Designing a minibinder against a bacterial HEPN domain-containing protein

Target sequence: MSGRIDPSWLVFDSVENAEHDRCVDCFSRPDGSLGFEEFRRDVEDGGAWTPVQHYSGLSYKTKDEALLAARKAVVWLAEALERRTR

Starting binder sequence: HYFSEPEDQARMRQLAKFAIEAVDNGEFAPGSPVIYKAGGAMADPKSEDWLTLRLERLDDDGNYRATFSIERNDEPLESKTMTLDELKALV

Here is the predicted structure of the unmutated complex.
């Protein structure tokens, strides 16, 4: 079973790194707060996503603030986002 | 039917709103899809199934492909594809 985020949260952006063994989910909680979490998996085993750190304990007011915080916390994310927008 | 229940429809609308806002903000390049997800909302709220919306910009002429999928253990169980105009009609 996948250890992804709380199922009541709505992911509004999900980005994987080039190796497909890490992802960041950006989400909206029922109370309207925003957050993000970085996950990892062992691609060789087809493993479930597990959290890298407890970033989901943090809260932001806007999508832009959550994405900015995610880019600062997760070093590969900025490049992945730049490639998407080009 | 996963896509016909009121709870599924509500989650589809929530995801559609995020996706449409992203289109309006110019957040897509061709070939770079964006993935939206909601869990626990399907016909069984204790289910580990996820509703996924994949929105893909197909060209520079405003054509998109929206694909809703129900996924269990990261495997698609059922999917439904629609245009951007059809996606907007859900909201």
């Amino acid at each position: 079973m996948s250890g992804r985020i709380d199922p009541s949260w709505l992911v509004f952006d999900s980005v994987e790194n080039a190796e497909h063994d890490r992802c960041v989910d950006c989400f909206s909680r029922p109370d309207g707060s925003l957050g993000f979490e970085e996950f990892r998996r062992d691609v060789e085993d087809g493993g479930a996503w597990t959290p890298v750190q407890h970033y989901s304990g943090l809260s932001y007011k806007t999508k832009d603030e959550a994405l900015l915080a995610a880019r600062k916390a997760v070093v590969w994310l900025a490049e992945a986002l730049e490639r998407r927008t080009r | 039917h996963y896509f016909s229940e009121p709870e599924d429809q509500a989650r589809m609308r929530q995801l559609a709103k995020f996706a449409i806002e992203a289109v309006d903000n110019g957040e897509f390049a061709p070939g770079s899809p964006v993935i939206y997800k909601a869990g626990g909302a399907m016909a069984d709220p204790k289910s580990e199934d996820w509703l996924t919306l994949r929105l893909e910009r197909l060209d520079d002429d405003g054509n998109y492909r929206a694909t809703f999928s129900i996924e269990r253990n990261d495997e698609p169980l059922e999917s439904k594809t629609m245009t951007l105009d059809e996606l907007k009609a859900l909201v």

The site on this HEPN domain-containing protein centered on a strand running from Leu10 to Ser14. Around it lay the target's N-terminal loop, the strand residues Asp25 and Ser28, the helical Lys63, and the C-terminal stretch from Arg84 to Arg86. The 91-residue starting binder, which served as the first reference, could not be placed reliably on the target. All structures were computed, so every binding effect is a prediction rather than a measurement. Mutations always refer to the binder, and each variant was built on and compared with the reference, the best design up to that point.

Variant 1. According to the structural model, tyrosine in place of Phe18 left binding essentially unaffected. The mutation added a hydroxyl to a ring on the first helix, but neither design had a dependable pose to interpret. Phenylalanine was kept.

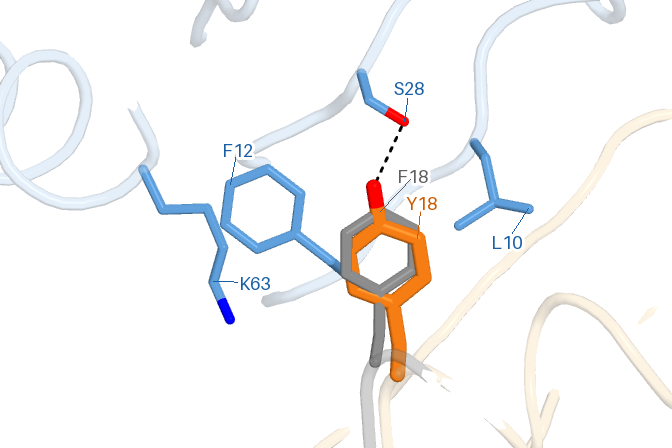
Tyrosine in place of Phe18 near target Leu10, Phe12 and Lys63, with the old side chain gray, the new one orange and target residues blue. In every panel, a dashed line is a polar contact in that particular model; some don't hold up in repeat predictions, and the text doesn't count them.

Variant 2. With tyrosine in place of Pro33, the binder was predicted to bind far more readily, and this became the reference. A defined pose appeared, with the binder's first strand pairing through its backbone with target Val11 and Ser14. The tyrosine itself only grazed target Arg84. Proline lacks an amide hydrogen and fits strands poorly, so its removal may have helped the strand to pair.

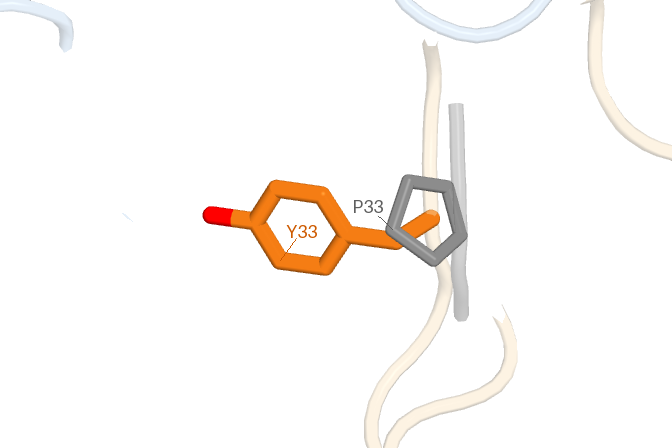
Tyrosine in place of Pro33, with no target residue near enough to be drawn.

Variant 3. Leucine in place of Ala29, methionine in place of Lys37, leucine in place of Glu71 and proline in place of Asp74 presumably left binding on par with the reference. Position 37 lost its salt bridge to target Asp25 but reached target Arg4, while position 74 shifted from target Trp49 to Gly47 and Ala48. The backbone hydrogen bonds at binder positions 29 and 37 survived, perhaps explaining the tolerance. None of the mutations was kept.

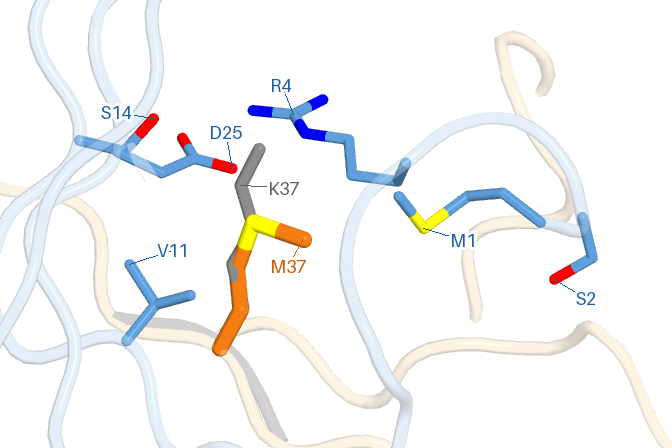
Methionine in place of Lys37, beside target Arg4, Val11 and Asp25.

Variant 4. Versus the reference, the variant with tyrosine in place of Val34, glutamine in place of Ile35 and asparagine in place of Trp50 was probably a far weaker binder. The old side chains had rested on target Arg84, Ser14 and the N-terminal loop, respectively, and no reliable pose remained. Lost hydrophobic packing was a plausible cause, though no single mutation could be blamed.

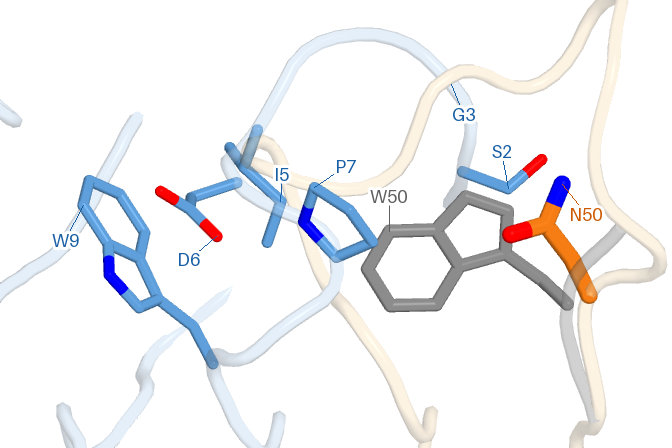
Asparagine in place of Trp50, overlaid on the reference pose near target Ile5, Asp6 and Pro7.

Variant 5. In the model, tyrosine in place of Ser32 decreased binding. The serine, on the first strand, had hydrogen-bonded to the backbone of target Arg84. Tyrosine lay against target Arg83 and Arg84 without that bond, suggesting that extra bulk could not replace a short, well-placed polar group.

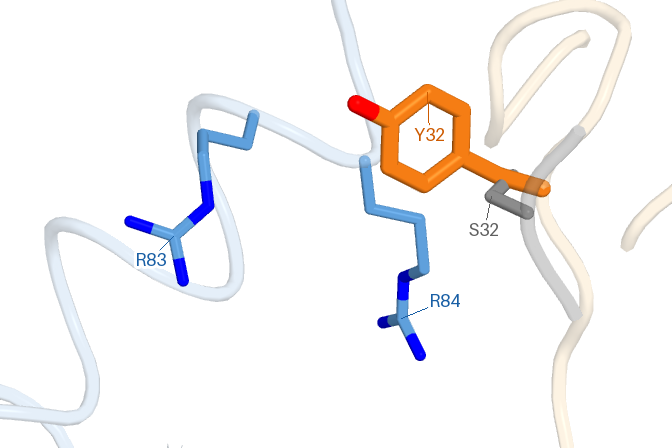
Tyrosine in place of Ser32, beside target Arg83 and Arg84.

Variant 6. Given leucine in place of Tyr36, leucine in place of Lys37 and methionine in place of Trp50, the binder was expected to bind more readily, and all three entered the reference. Leu36 still met target Phe12. Leu37 gave up the salt bridge to target Asp25 but kept its backbone bond and packed against target Val11 and Ser14. On the second strand, Met50 retained only target Ile5. Aliphatic packing along the paired strands may have helped, but this variant did not separate the contributions.

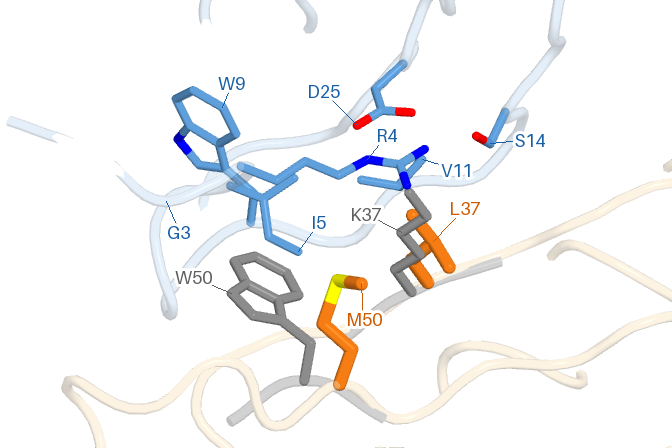
Leucine in place of Lys37 and methionine in place of Trp50, near target Ile5, Val11, Ser14 and Asp25.

Variant 7. Methionine in place of Gln14, phenylalanine in place of Gly39, leucine in place of Pro45 and tryptophan in place of Met50 presumably made the binder far inferior to the reference. Phe39 met target Ser2 and Pro7, position 50 moved from target Ile5 to Arg4, and binder Leu37 lost target Ser14. The added bulk may have displaced the target's N-terminal loop.

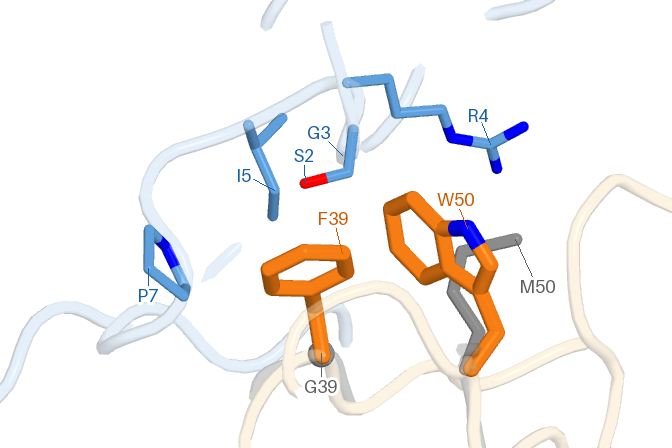
Phenylalanine in place of Gly39 and tryptophan in place of Met50, near target Ser2, Arg4, Ile5 and Pro7.

Variant 8. The variant with glutamate in place of Arg11, tyrosine in place of Ala29, valine in place of Ile35 and glutamine in place of Met50 probably bound far more weakly than the reference. It had no trustworthy pose. The first three original residues had hydrogen-bonded to the target backbone at Pro7, Arg84 and Ser14, respectively, so several anchors may have been disturbed at once.

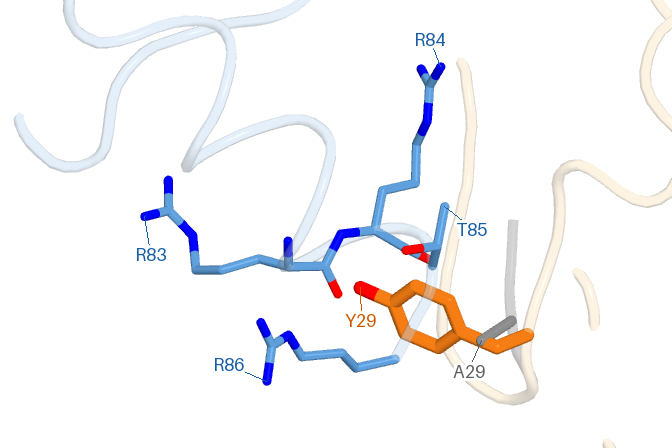
Tyrosine in place of Ala29, overlaid on the reference pose near target Arg84, Thr85 and Arg86.

Variant 9. As modeled, isoleucine in place of Val34, tyrosine in place of Leu36 and lysine in place of Leu37 decreased binding. Positions 34 and 36 kept their partners, and Lys37 formed a hydrogen bond to target Ser14 and a salt bridge to target Asp25. The contacts did not explain the decline.

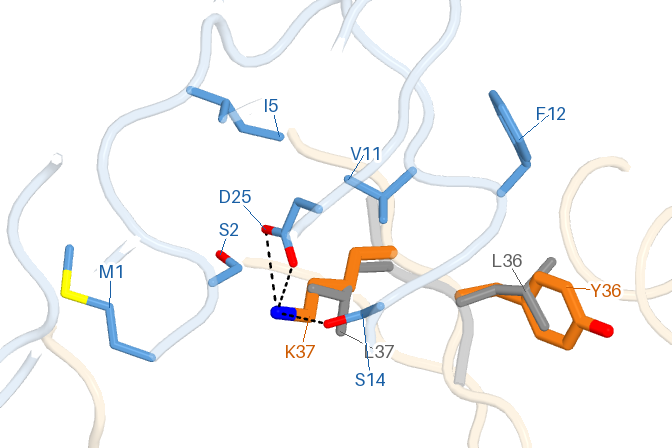
Lysine in place of Leu37 and tyrosine in place of Leu36, near target Val11, Phe12, Ser14 and Asp25.

Variant 10. With only tyrosine in place of Leu36, the binder was predicted to bind less readily. Both side chains touched target Phe12, but contacts shifted elsewhere: despite a few gains along the first strand, binder Phe28 lost its packing against target Arg84, and binder Ala29 lost its backbone bond there. The larger ring may have changed how the binder sat, which could also account for variant 9.

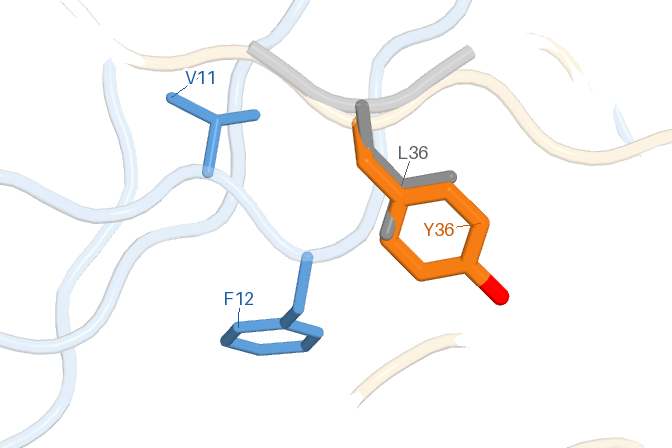
Tyrosine in place of Leu36, beside target Val11 and Phe12.

Variant 11. Methionine in place of Gln14, isoleucine in place of Phe18 and glutamine in place of Gly40 presumably made binding far poorer. The binder could no longer be placed with confidence. Its Phe18 had spanned target Leu10, Phe12 and Lys63, and its Gln14 had also touched Leu10. Losing the broad ring may have mattered, as may losing a flexible loop glycine.

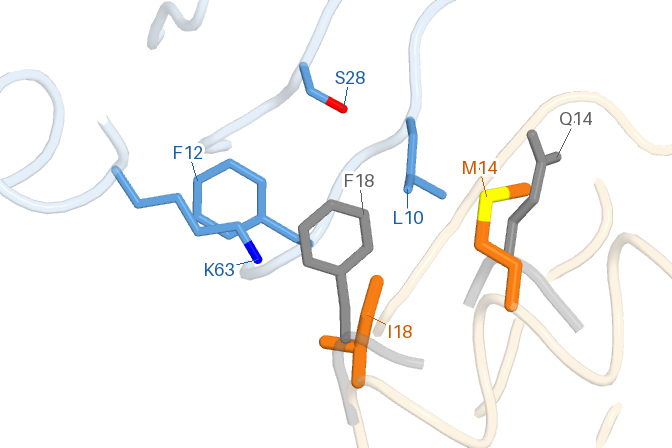
Isoleucine in place of Phe18 and methionine in place of Gln14, near target Leu10, Phe12 and Lys63.

Variant 12. Versus the reference, the variant with arginine in place of Glu27 was probably an equally good binder. The loop glutamate had paired with target Lys63 while sitting near the like-charged target Asp13, whereas arginine paired with target Asp64. This mixed patch apparently accepted either charge, and glutamate stayed.

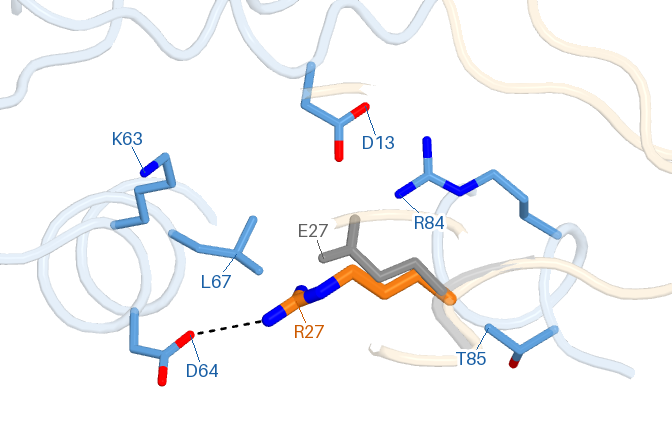
Arginine in place of Glu27, near target Asp13, Lys63 and Asp64.

Variant 13. According to the model, tryptophan in place of Phe18, tyrosine in place of Ala29, aspartate in place of Ser32 and phenylalanine in place of Leu37 greatly decreased binding. No dependable pose remained. Three interface side chains had grown and the serine bonded to target Arg84 was gone, so crowding or a lost hydrogen bond could have been responsible.

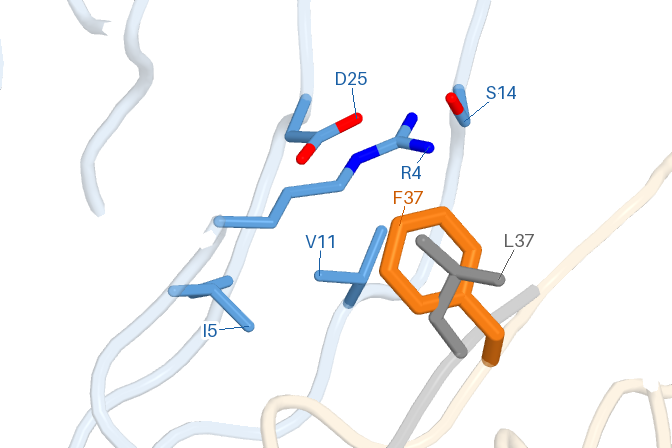
Phenylalanine in place of Leu37, near target Val11, Ser14 and Asp25.

Variant 14. Carrying lysine in place of Gln14, tyrosine in place of Ile35 and tyrosine in place of Leu36, the binder was expected to bind far less readily. Its placement became uncertain. Tyr36 had already been unfavorable alone, and a charge beside target Leu10 or a ring beside target Ser14 may have added to the cost.

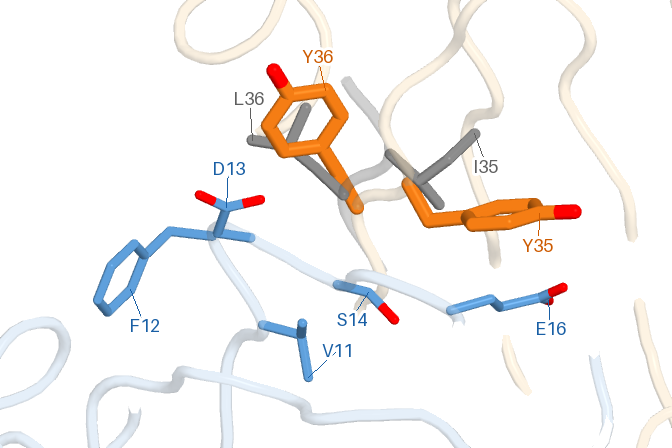
Tyrosines in place of Ile35 and Leu36, near target Phe12, Asp13 and Ser14.

Variant 15. Isoleucine in place of Val34 presumably left the binder on par with the reference. Both branched side chains lay against target Arg84, and the extra carbon found no new partner. Valine stayed in the reference.

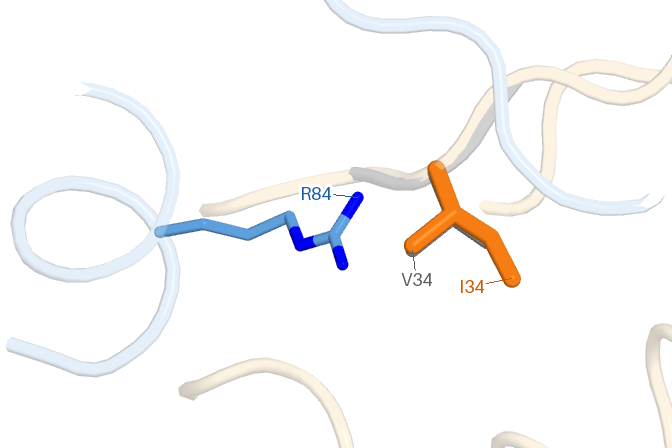
Isoleucine in place of Val34, beside target Arg84.

Variant 16. The variant with arginine in place of Gln14, phenylalanine in place of Leu36 and leucine in place of Ala38 was probably much the weaker binder. Arg14 and Leu38 both pressed against target Leu10, Phe36 met target Phe12, and binder Leu37 lost target Ser14. Three larger side chains may have overfilled the space over the target strand.

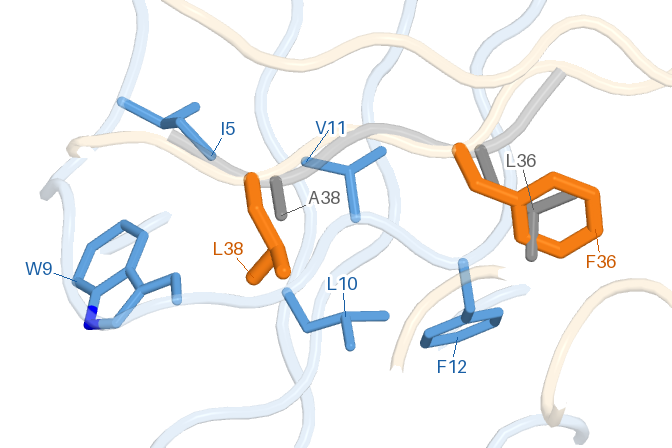
Leucine in place of Ala38 and phenylalanine in place of Leu36, near target Leu10 and Phe12.

Variant 17. In the model, isoleucine in place of Val34, lysine in place of Leu37, serine in place of Gly39 and tryptophan in place of Met50 increased binding, and all four were kept. Lys37 hydrogen-bonded to target Ser2 and Ser14, and Trp50 covered target Ser2 and Ile5. Binder Ser39, Ala41 and Met42 settled against target Pro7, although binder Phe18 lost target Leu10. A closer fit to the N-terminal loop was a plausible explanation, but no one mutation could take the credit.

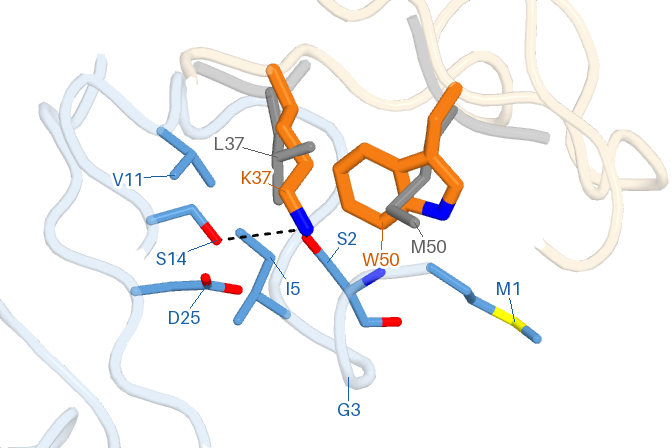
Lysine in place of Leu37 and tryptophan in place of Met50, near target Ser2, Ile5, Val11 and Ser14.

Variant 17 was the best design overall: HYFSEPEDQARMRQLAKFAIEAVDNGEFAPGSYIILKASGAMADPKSEDWLTLRLERLDDDGNYRATFSIERNDEPLESKTMTLDELKALV

It differed from the start by Tyr33, Ile34, Leu36 and Ser39. Its interface was modeled with confidence, and its predicted binding was far better than that of the starting binder.

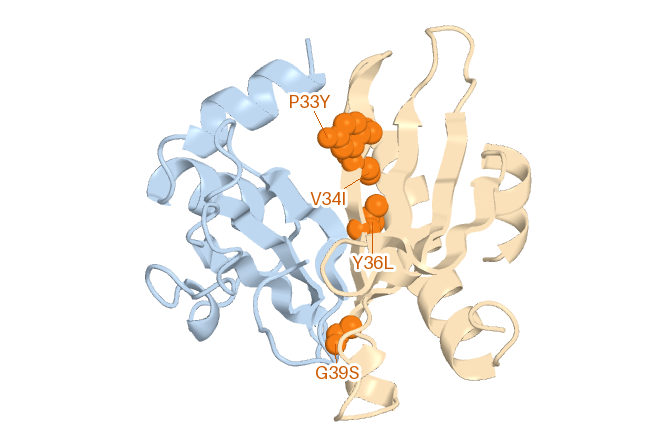
The whole final complex, with the target pale blue, the binder pale orange and the side chains that differ from the start as orange spheres.

The predictions favored a binder strand that paired with the target's, through backbone bonds from binder positions 35 and 37 to target Ser14 and Val11. On that binder strand, they preferred tyrosine to proline at 33 and leucine to tyrosine at 36, opposite target Phe12. Position 34 accepted valine or isoleucine. Position 37 worked with leucine or lysine depending on its neighbors, and needed no salt bridge to target Asp25.

On one flank, the favored design held the backbone of target Arg84 with the small Ala29 and Ser32. On the other, it met the target's N-terminal loop with Ser39, Met42, Trp50 and Asp74, the last also pairing with target Arg41. Its first helix supplied Gln14 against target Leu10, the aromatic Phe18 against target Phe12 and the acidic Glu21 against target Lys63, while loop position 27 tolerated either charge. The clearest things to avoid in the binder were proline at 33 and tyrosine at 32 or 36. The predictions also disfavored replacing Gln14, Phe18 or Ile35 in the docked binder, or putting bulky residues at 38 or 39, although that evidence came only from combined mutations.